User: A phenylalanine sits in a loop at one edge of this site, near a helix bearing lysines. The target is L-threonylcarbamoyladenylate synthase from an Acholeplasmataceae bacterium, and the binder is a 63-residue minibinder.

Target: MEELSLKEFLNLGKKDLKGKVIVFPTDTIYGIGALIDDYDGIKKIFDLKQRPYDRPLANLCFSIEQVKQYVVKIPNSVKEILAVDWPGALTVIFQKKPELELPFNKETVSFRMPLSIVALKILKNFGPLATTSINIHGTKELNDLDSIKEAFGSQIDYIITDKEIFSSVPSTVIDATGEELKVLREGQIKIRA

Starting binder: ETLIQRVERKIRIYERMMERVRAEGDPNDADFMRDLERQYRKMRHRLRRLRRKLANGDDDDDQ

Predicted structure:
Amino acid sequence: MEELSLKEFLNLGKKDLKGKVIVFPTDTIYGIGALIDDYDGIKKIFDLKQRPYDRPLANLCFSIEQVKQYVVKIPNSVKEILAVDWPGALTVIFQKKPELELPFNKETVSFRMPLSIVALKILKNFGPLATTSINIHGTKELNDLDSIKEAFGSQIDYIITDKEIFSSVPSTVIDATGEELKVLREGQIKIRA
Amino acid sequence: ETLIQRVERKIRIYERMMERVRAEGDPNDADFMRDLERQYRKMRHRLRRLRRKLANGDDDDDQ
């Protein structure tokens, strides 16, 4: 396990992240993540959390252009919402490009653009990260580095030491795979579909 | 929260992010700052357009 400043971490190459698990702050909570296409890194996160493999992780992204690389299309019903509510506590489920194989994803893939400078710089530099909360699946999240290192330190490859001010904003989840937009979970961002 | 209020809030958030990045002074942040500035300008333009519609476009066209 290496504790790195954001600046030190950004000097790594993408090859240095392969098979690696990264702890970093987001806009809401500390996240644990791996490159979106990194089977070994993502599997470590599932095993650390004891999470069922049929429950895919959401992905954090820097931009809509990153999302376009992985999804069939961004529906018009979603474009206005994204223009206003990204970055922010809004997760969108898209239809995945069928020719792409992403670890533990089948037909869909979800993205959120976090409102965090630390997270956004990481995502811009390395691409999207499959990311989730730091906890055993079904238990309360850890949200301070000392607790995270005590509980999971031997299973973490990189910890980003830079701080963010977290917002306790509940995330909204929408399903953009069908003809109509569907709100699956209503958080602080209210969608009128 | 209205659409205009959400856009106004997002503009203030971008202003804070740009201030933080400038204060850090890292020359490697030039591309990141350029992206922030681009999004900020888009949001300012959207806000002006929304405000014009509200001021002019109580749509009294009942057609």

How do they fit together?

Model: The structures here are predicted, and every verdict on binding is computed from them rather than measured. The binder's first helix runs past the target's Val84, Pro87, Leu115 and Ile117. Its second helix meets that phenylalanine, the target's Phe62, and the nearby Lys121 and Lys124. The starting design is the current lead.

User: What does E24Q/F32H do?

Model: Computed binding goes down sharply, and no reliable pose emerges. In the current lead, binder Glu24 forms a salt bridge with target Lys121, while binder Phe32 nestles among the target's Phe62, Ile117, Leu120, Lys121 and Lys124. Glutamine removes the charge and histidine makes the ring more polar, so either swap could be responsible.

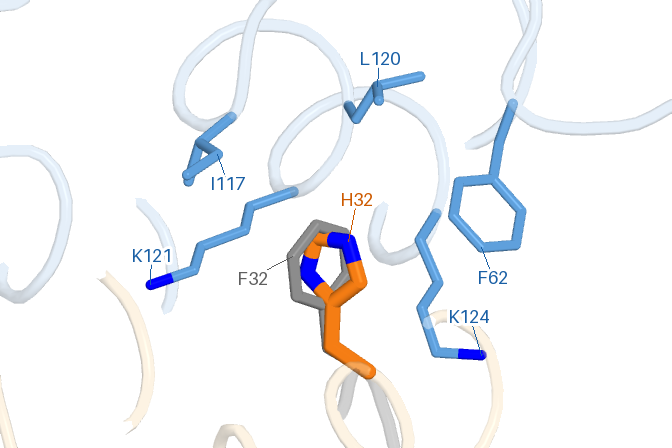
F32H overlaid on the earlier pose near target Phe62, Ile117, Leu120, Lys121 and Lys124, with the old side chain gray, the new one orange and target residues blue. These views use one predicted model apiece and draw its polar contacts as dashes; the text counts only contacts that most of the models share.

User: And K10I/D26Q/F32M?

Model: That combination is predicted to be very harmful, leaving the binder's placement uncertain. Binder Lys10 hydrogen-bonds to the backbone of target Ala83 and Trp86, which an isoleucine side chain cannot do. Binder Asp26 only grazes target Lys7, and methionine replaces the Phe32 ring with a flexible chain. Their effects cannot be separated here.

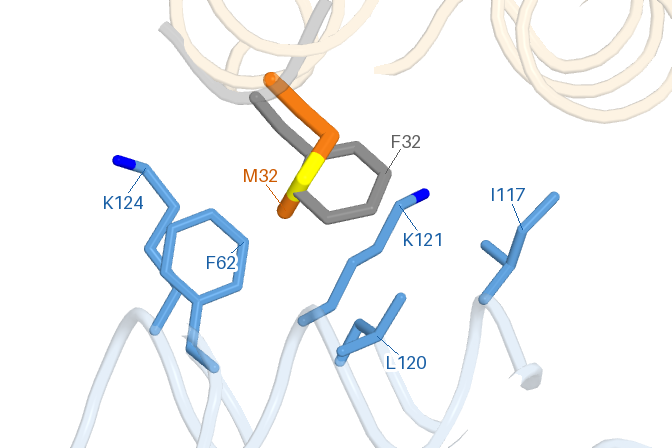
F32M overlaid on the earlier pose, with target Phe62, Ile117, Leu120, Lys121 and Lys124.

User: How does E1M/M43S fare?

Model: Computed binding goes up, making this the current lead, with both swaps carried forward. Binder position 1 has no lasting target contact either way, and serine in the second helix gives up Met43's faint touch on target Ala83. Elsewhere, binder Arg16 and Met17 now reach target Phe166, while binder Arg20 loses its salt bridge to target Glu164. The swapped residues' own contacts do not explain the gain.

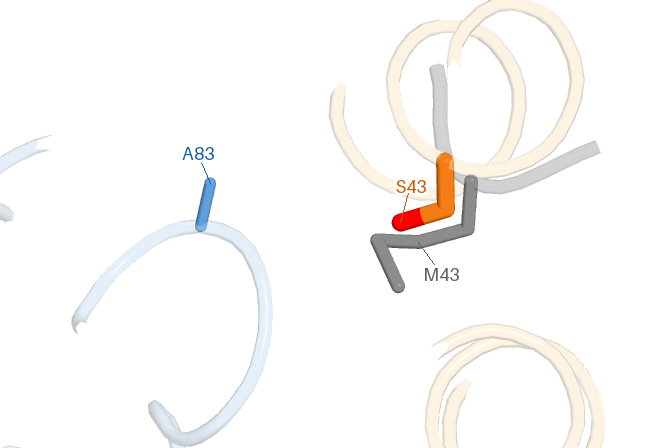
M43S beside target Ala83.

User: What about L3Y/R16H/F32H?

Model: The prediction is a large drop in binding, without a dependable pose. In the current lead, binder Leu3 rests against target Val84 and binder Arg16 against target Phe166. Tyrosine is bulkier than leucine, and histidine is shorter than arginine. Histidine also returns at binder position 32, where it may suit the nonpolar surroundings poorly, though again it has company.

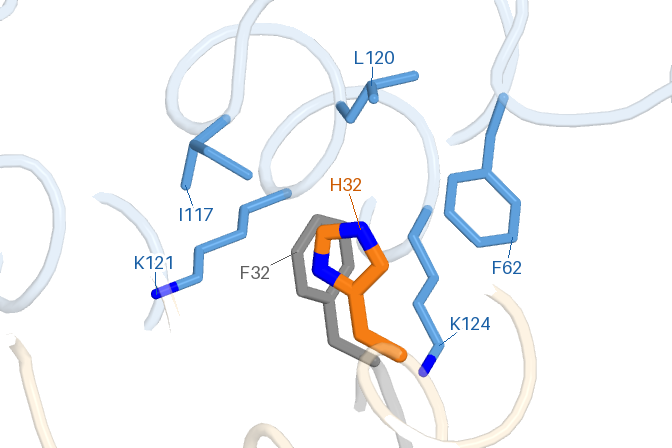
F32H with target Phe62, Ile117, Leu120, Lys121 and Lys124.

User: Suppose the swaps are Y14N/R20Q/F32V?

Model: They are predicted to be very harmful, and the model cannot place the binder convincingly. Binder Tyr14 lies against target Pro87, a common pairing of rings, and binder Arg20 lies along target Ile117 and Ile165. All three replacements are smaller, including valine for Phe32, so lost packing is a plausible cause.

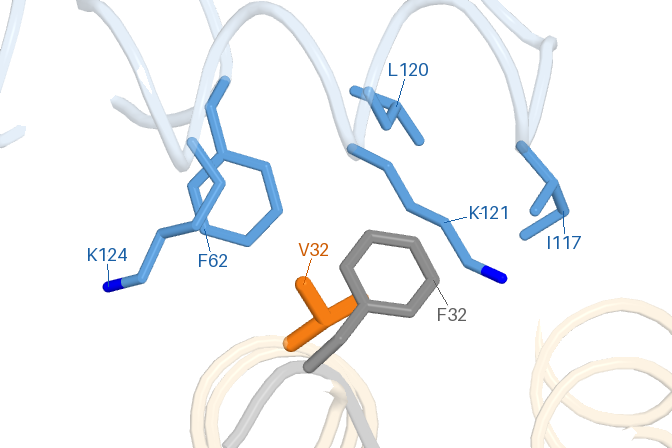
F32V among target Phe62, Ile117, Leu120, Lys121 and Lys124.

User: What happens with Y14R/V21A?

Model: Computed binding falls steeply. The binder's new Arg14 hydrogen-bonds to the backbone of target Trp86 instead of covering Pro87, and binder Ala21 loses valine's slight contact with target Ile117. The pose shifts, and binder Lys10 loses its backbone bonds to target Ala83 and Trp86. New hydrogen bonds from the second helix apparently do not compensate.

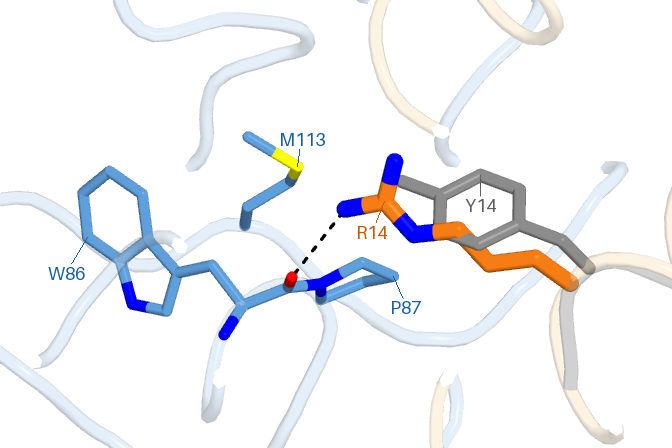
Y14R near target Trp86, Pro87 and Met113.

User: And K10F/D35L?

Model: This pair is predicted to do serious harm, with no trustworthy pose. Phenylalanine cannot supply binder Lys10's hydrogen bonds to the target backbone. Binder Asp35, in the second helix, touches target Phe62 and pairs with target Lys124, and leucine lacks the charge for that pairing. Either loss might matter, as might the ring's bulk.

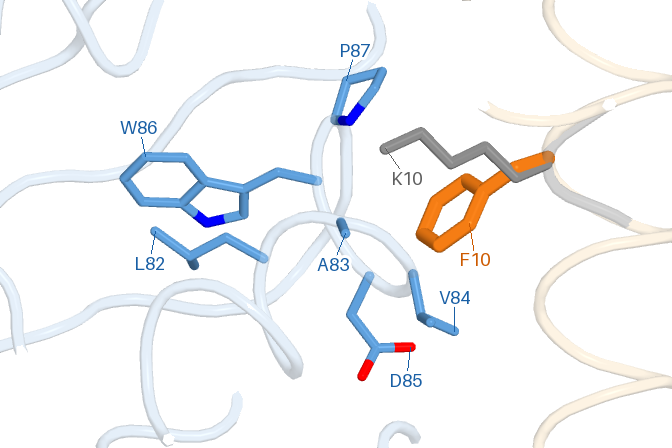
K10F overlaid on the earlier pose beside target Leu82 through Pro87.

User: What is the result of E24R/D26Q?

Model: Computed binding goes down. Binder position 24 trades its salt bridge with target Lys121 for a positive charge close to that same lysine, so repulsion is a likely contributor. In the binder's loop, Gln26 brushes target Lys121 rather than Lys7. The contacts with target Phe166 also disappear.

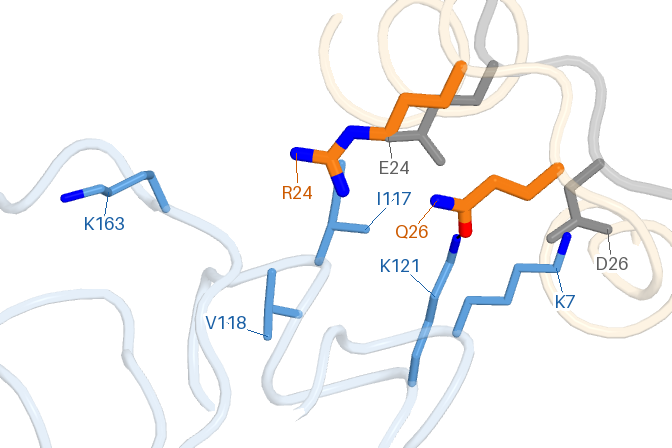
E24R/D26Q with target Lys7, Ile117, Val118, Lys121 and Lys163.

User: How about K10R/F32L?

Model: A large loss of binding is predicted, and the pose is unresolved. Arginine keeps binder Lys10's charge, but its broad, flat tip may fit poorly against the backbone of target Ala83 and Trp86. Leucine keeps binder position 32 hydrophobic but removes the ring. This design alone cannot apportion the loss.

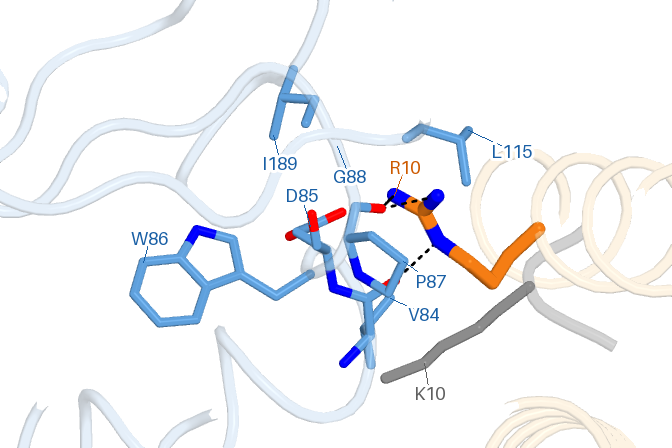
K10R near target Val84 through Gly88, Leu115 and Ile189.

User: What comes of K10H/F32Y?

Model: Computed binding goes down, although both new residues keep their predecessors' contacts. Binder His10 bonds to the backbone of target Ala83 and Trp86, and binder Tyr32 sits against target Phe62, Leu120, Lys121 and Lys124. However, binder Leu3 and Val7 lose touch with target Val84, and binder Arg16 with target Phe166, suggesting that the first helix seats less well.

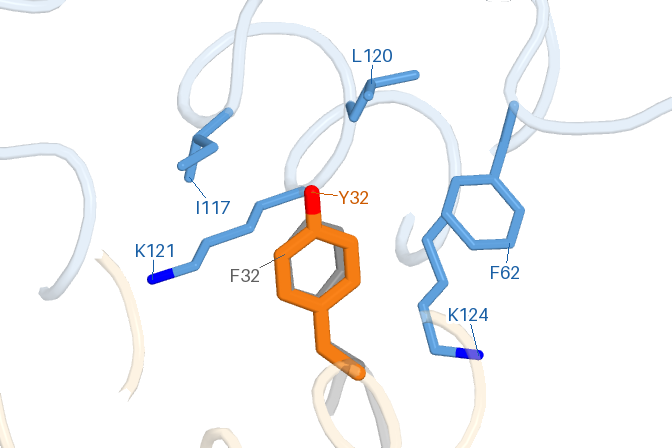
F32Y with target Phe62, Ile117, Leu120, Lys121 and Lys124.

User: And R9P/D35A?

Model: These swaps are predicted to be strongly harmful. Binder Ala35 still touches target Phe62, but the salt bridge to target Lys124 is gone. Binder position 9 has no stable target contact before or after, yet it lies within the first helix, where proline can disrupt backbone hydrogen bonding. Both are plausible costs.

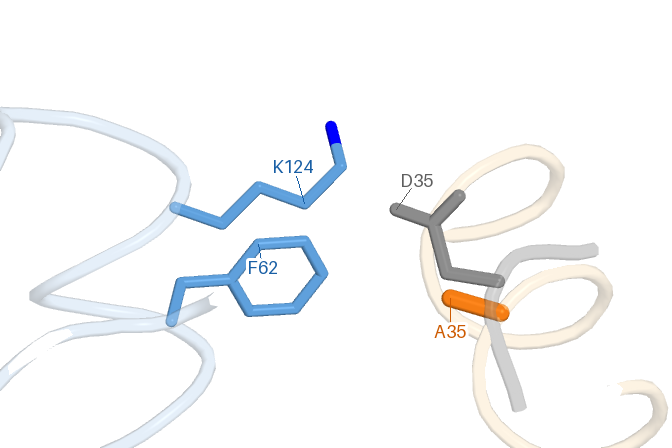
D35A beside target Phe62 and Lys124.

User: What does R6Y/E24Q/D29A give?

Model: Computed binding drops a long way, and no credible pose remains. In the current lead, binder Arg6 lies against target Val84 and pairs with target Asp85, while binder Glu24 and Asp29 both pair with target Lys121. Every replacement is neutral, so the design probably suffers from losing charge pairs at both ends of the interface.

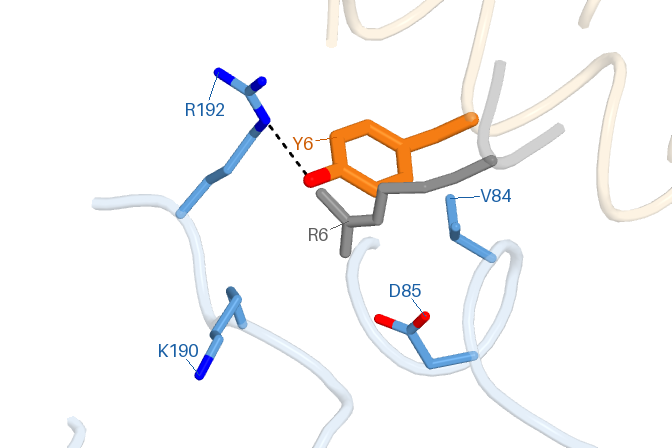
R6Y with target Val84, Asp85, Lys190 and Arg192.

User: How does D26S/D29Q compare?

Model: It is predicted to be harmful. Both swaps remove negative charge from the binder's loop. Ser26 loses a marginal contact with target Lys7, and Gln29 loses the salt bridge to target Lys121. The contacts with target Phe166 go too. The result fits a preference for acidic residues here, without isolating either position.

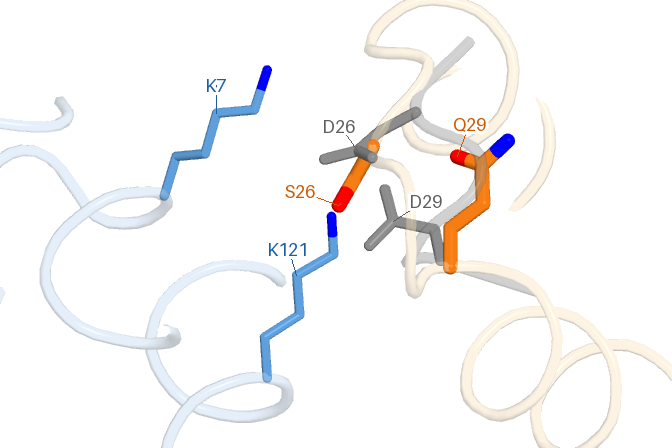
D26S/D29Q near target Lys7 and Lys121.

User: What about K10I/F32L?

Model: This pair is predicted to be harmless, with binding about level, and the current lead stays. Binder Ile10 rests on target Val84 without any backbone hydrogen bonds. Binder Leu32 keeps target Phe62, Lys121 and Lys124 but loses Leu120, and binder Met17 gains target Pro87.

So Lys10's hydrogen bonds and Phe32's ring are not indispensable. This design differs from K10R/F32L only at position 10, where isoleucine is therefore much preferred to arginine, at least alongside Leu32. The earlier drop with K10I/D26Q/F32M may reflect its other swaps or its different parent.

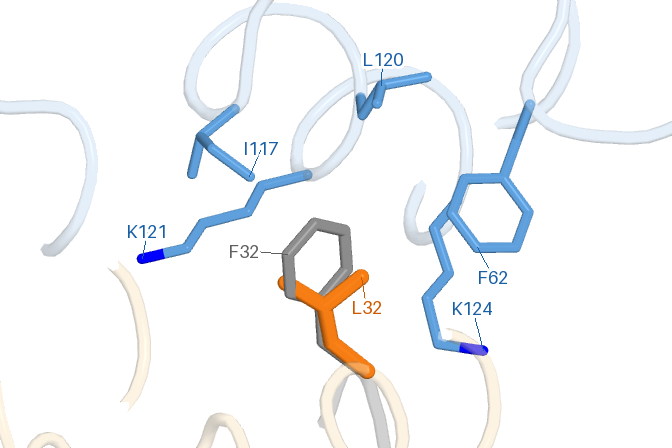
F32L among target Phe62, Ile117, Leu120, Lys121 and Lys124.

User: And V7T/D31S/Q39E?

Model: The set is predicted to be helpful and is carried forward as the current lead. Binder Ser31 hydrogen-bonds to target Lys124, which aspartate only skimmed. Binder Thr7 touches target Val84 more lightly than valine did, and position 39 has no persistent contact either way. Binder Arg20 regains target Glu164 as the Phe166 contacts vanish, but that exchange also occurs in designs that fare worse. The new hydrogen bond may contribute, though no swap is tested alone.

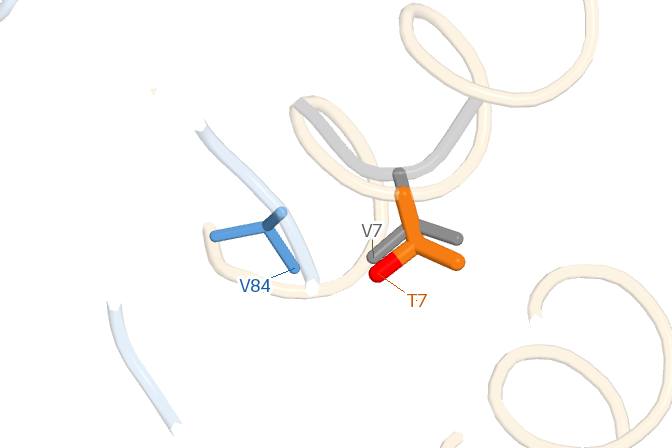
V7T beside target Val84.

User: What happens with R6W/R9W/F32L?

Model: Computed binding goes down heavily. In the current lead, binder Arg6 and Arg9 both pair with target Asp85. Trp6 instead contacts target Val169 and Ile189, and Trp9 contacts target Leu115 and Ser167. Binder Leu32 retains only target Ile117 and Lys121, while binder Lys10 loses its bonds to target Leu82 and Ala83. Since Leu32 is tolerated alongside Ile10, the tryptophans are the likelier cause, with new hydrophobic contacts apparently a poor trade for the salt bridges.

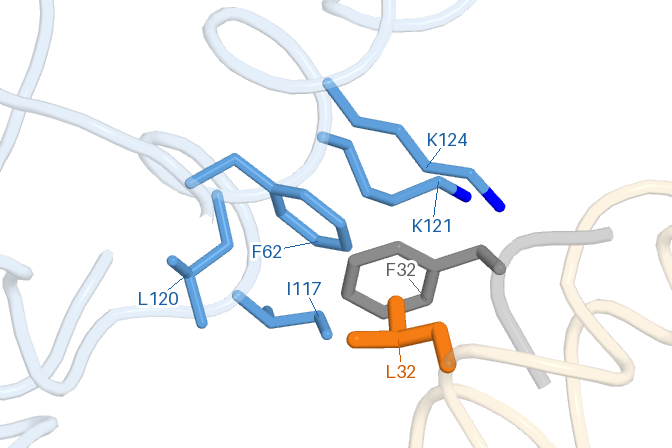
F32L with target Phe62, Ile117, Leu120, Lys121 and Lys124.

User: Which design is best overall?

Model: It is the one carrying E1M/V7T/D31S/Q39E/M43S. Its computed binding is far above that of the start, and its interface is confidently predicted.

Final binder: MTLIQRTERKIRIYERMMERVRAEGDPNDASFMRDLEREYRKSRHRLRRLRRKLANGDDDDDQ

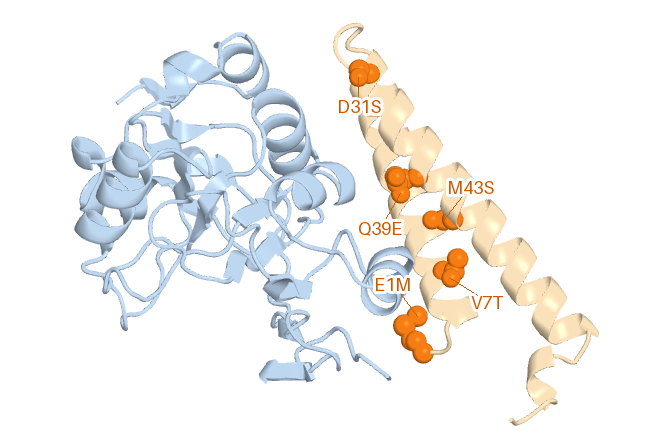
The whole final complex, with the target pale blue, the binder pale orange and side chains that differ from the start as orange spheres.

User: What does this target want from a binder?

Model: The predictions favor a hydrophobic core with matched charges around it, although every design combines swaps, so individual preferences are inferences. Binder Phe32 fills the patch between target Phe62, Ile117, Leu120 and the neighboring lysines, with leucine tolerated in one context. Along the first helix, binder Leu3 covers target Val84 and Tyr14 covers Pro87, while Ile13, Met17 and Val21 line the target's Leu115 and Ile117. At binder position 10, lysine bonds to the target backbone, and isoleucine can substitute alongside Leu32.

The favored design sets the binder's acidic Glu24 and Asp29 against target Lys121, Asp26 against Lys7, and Asp35 with the polar Ser31 against Lys124. Its Arg6 and Arg9 meet target Asp85, Arg20 meets Glu164, and Arg46 meets Glu80.

The predictions disfavor stripping those charges from around target Lys121, Lys124 and Asp85, or placing a positive charge beside Lys121. They also argue against proline within the first helix, arginine or phenylalanine at binder position 10, replacing Tyr14 with a nonaromatic polar residue, and histidine, valine or methionine at position 32.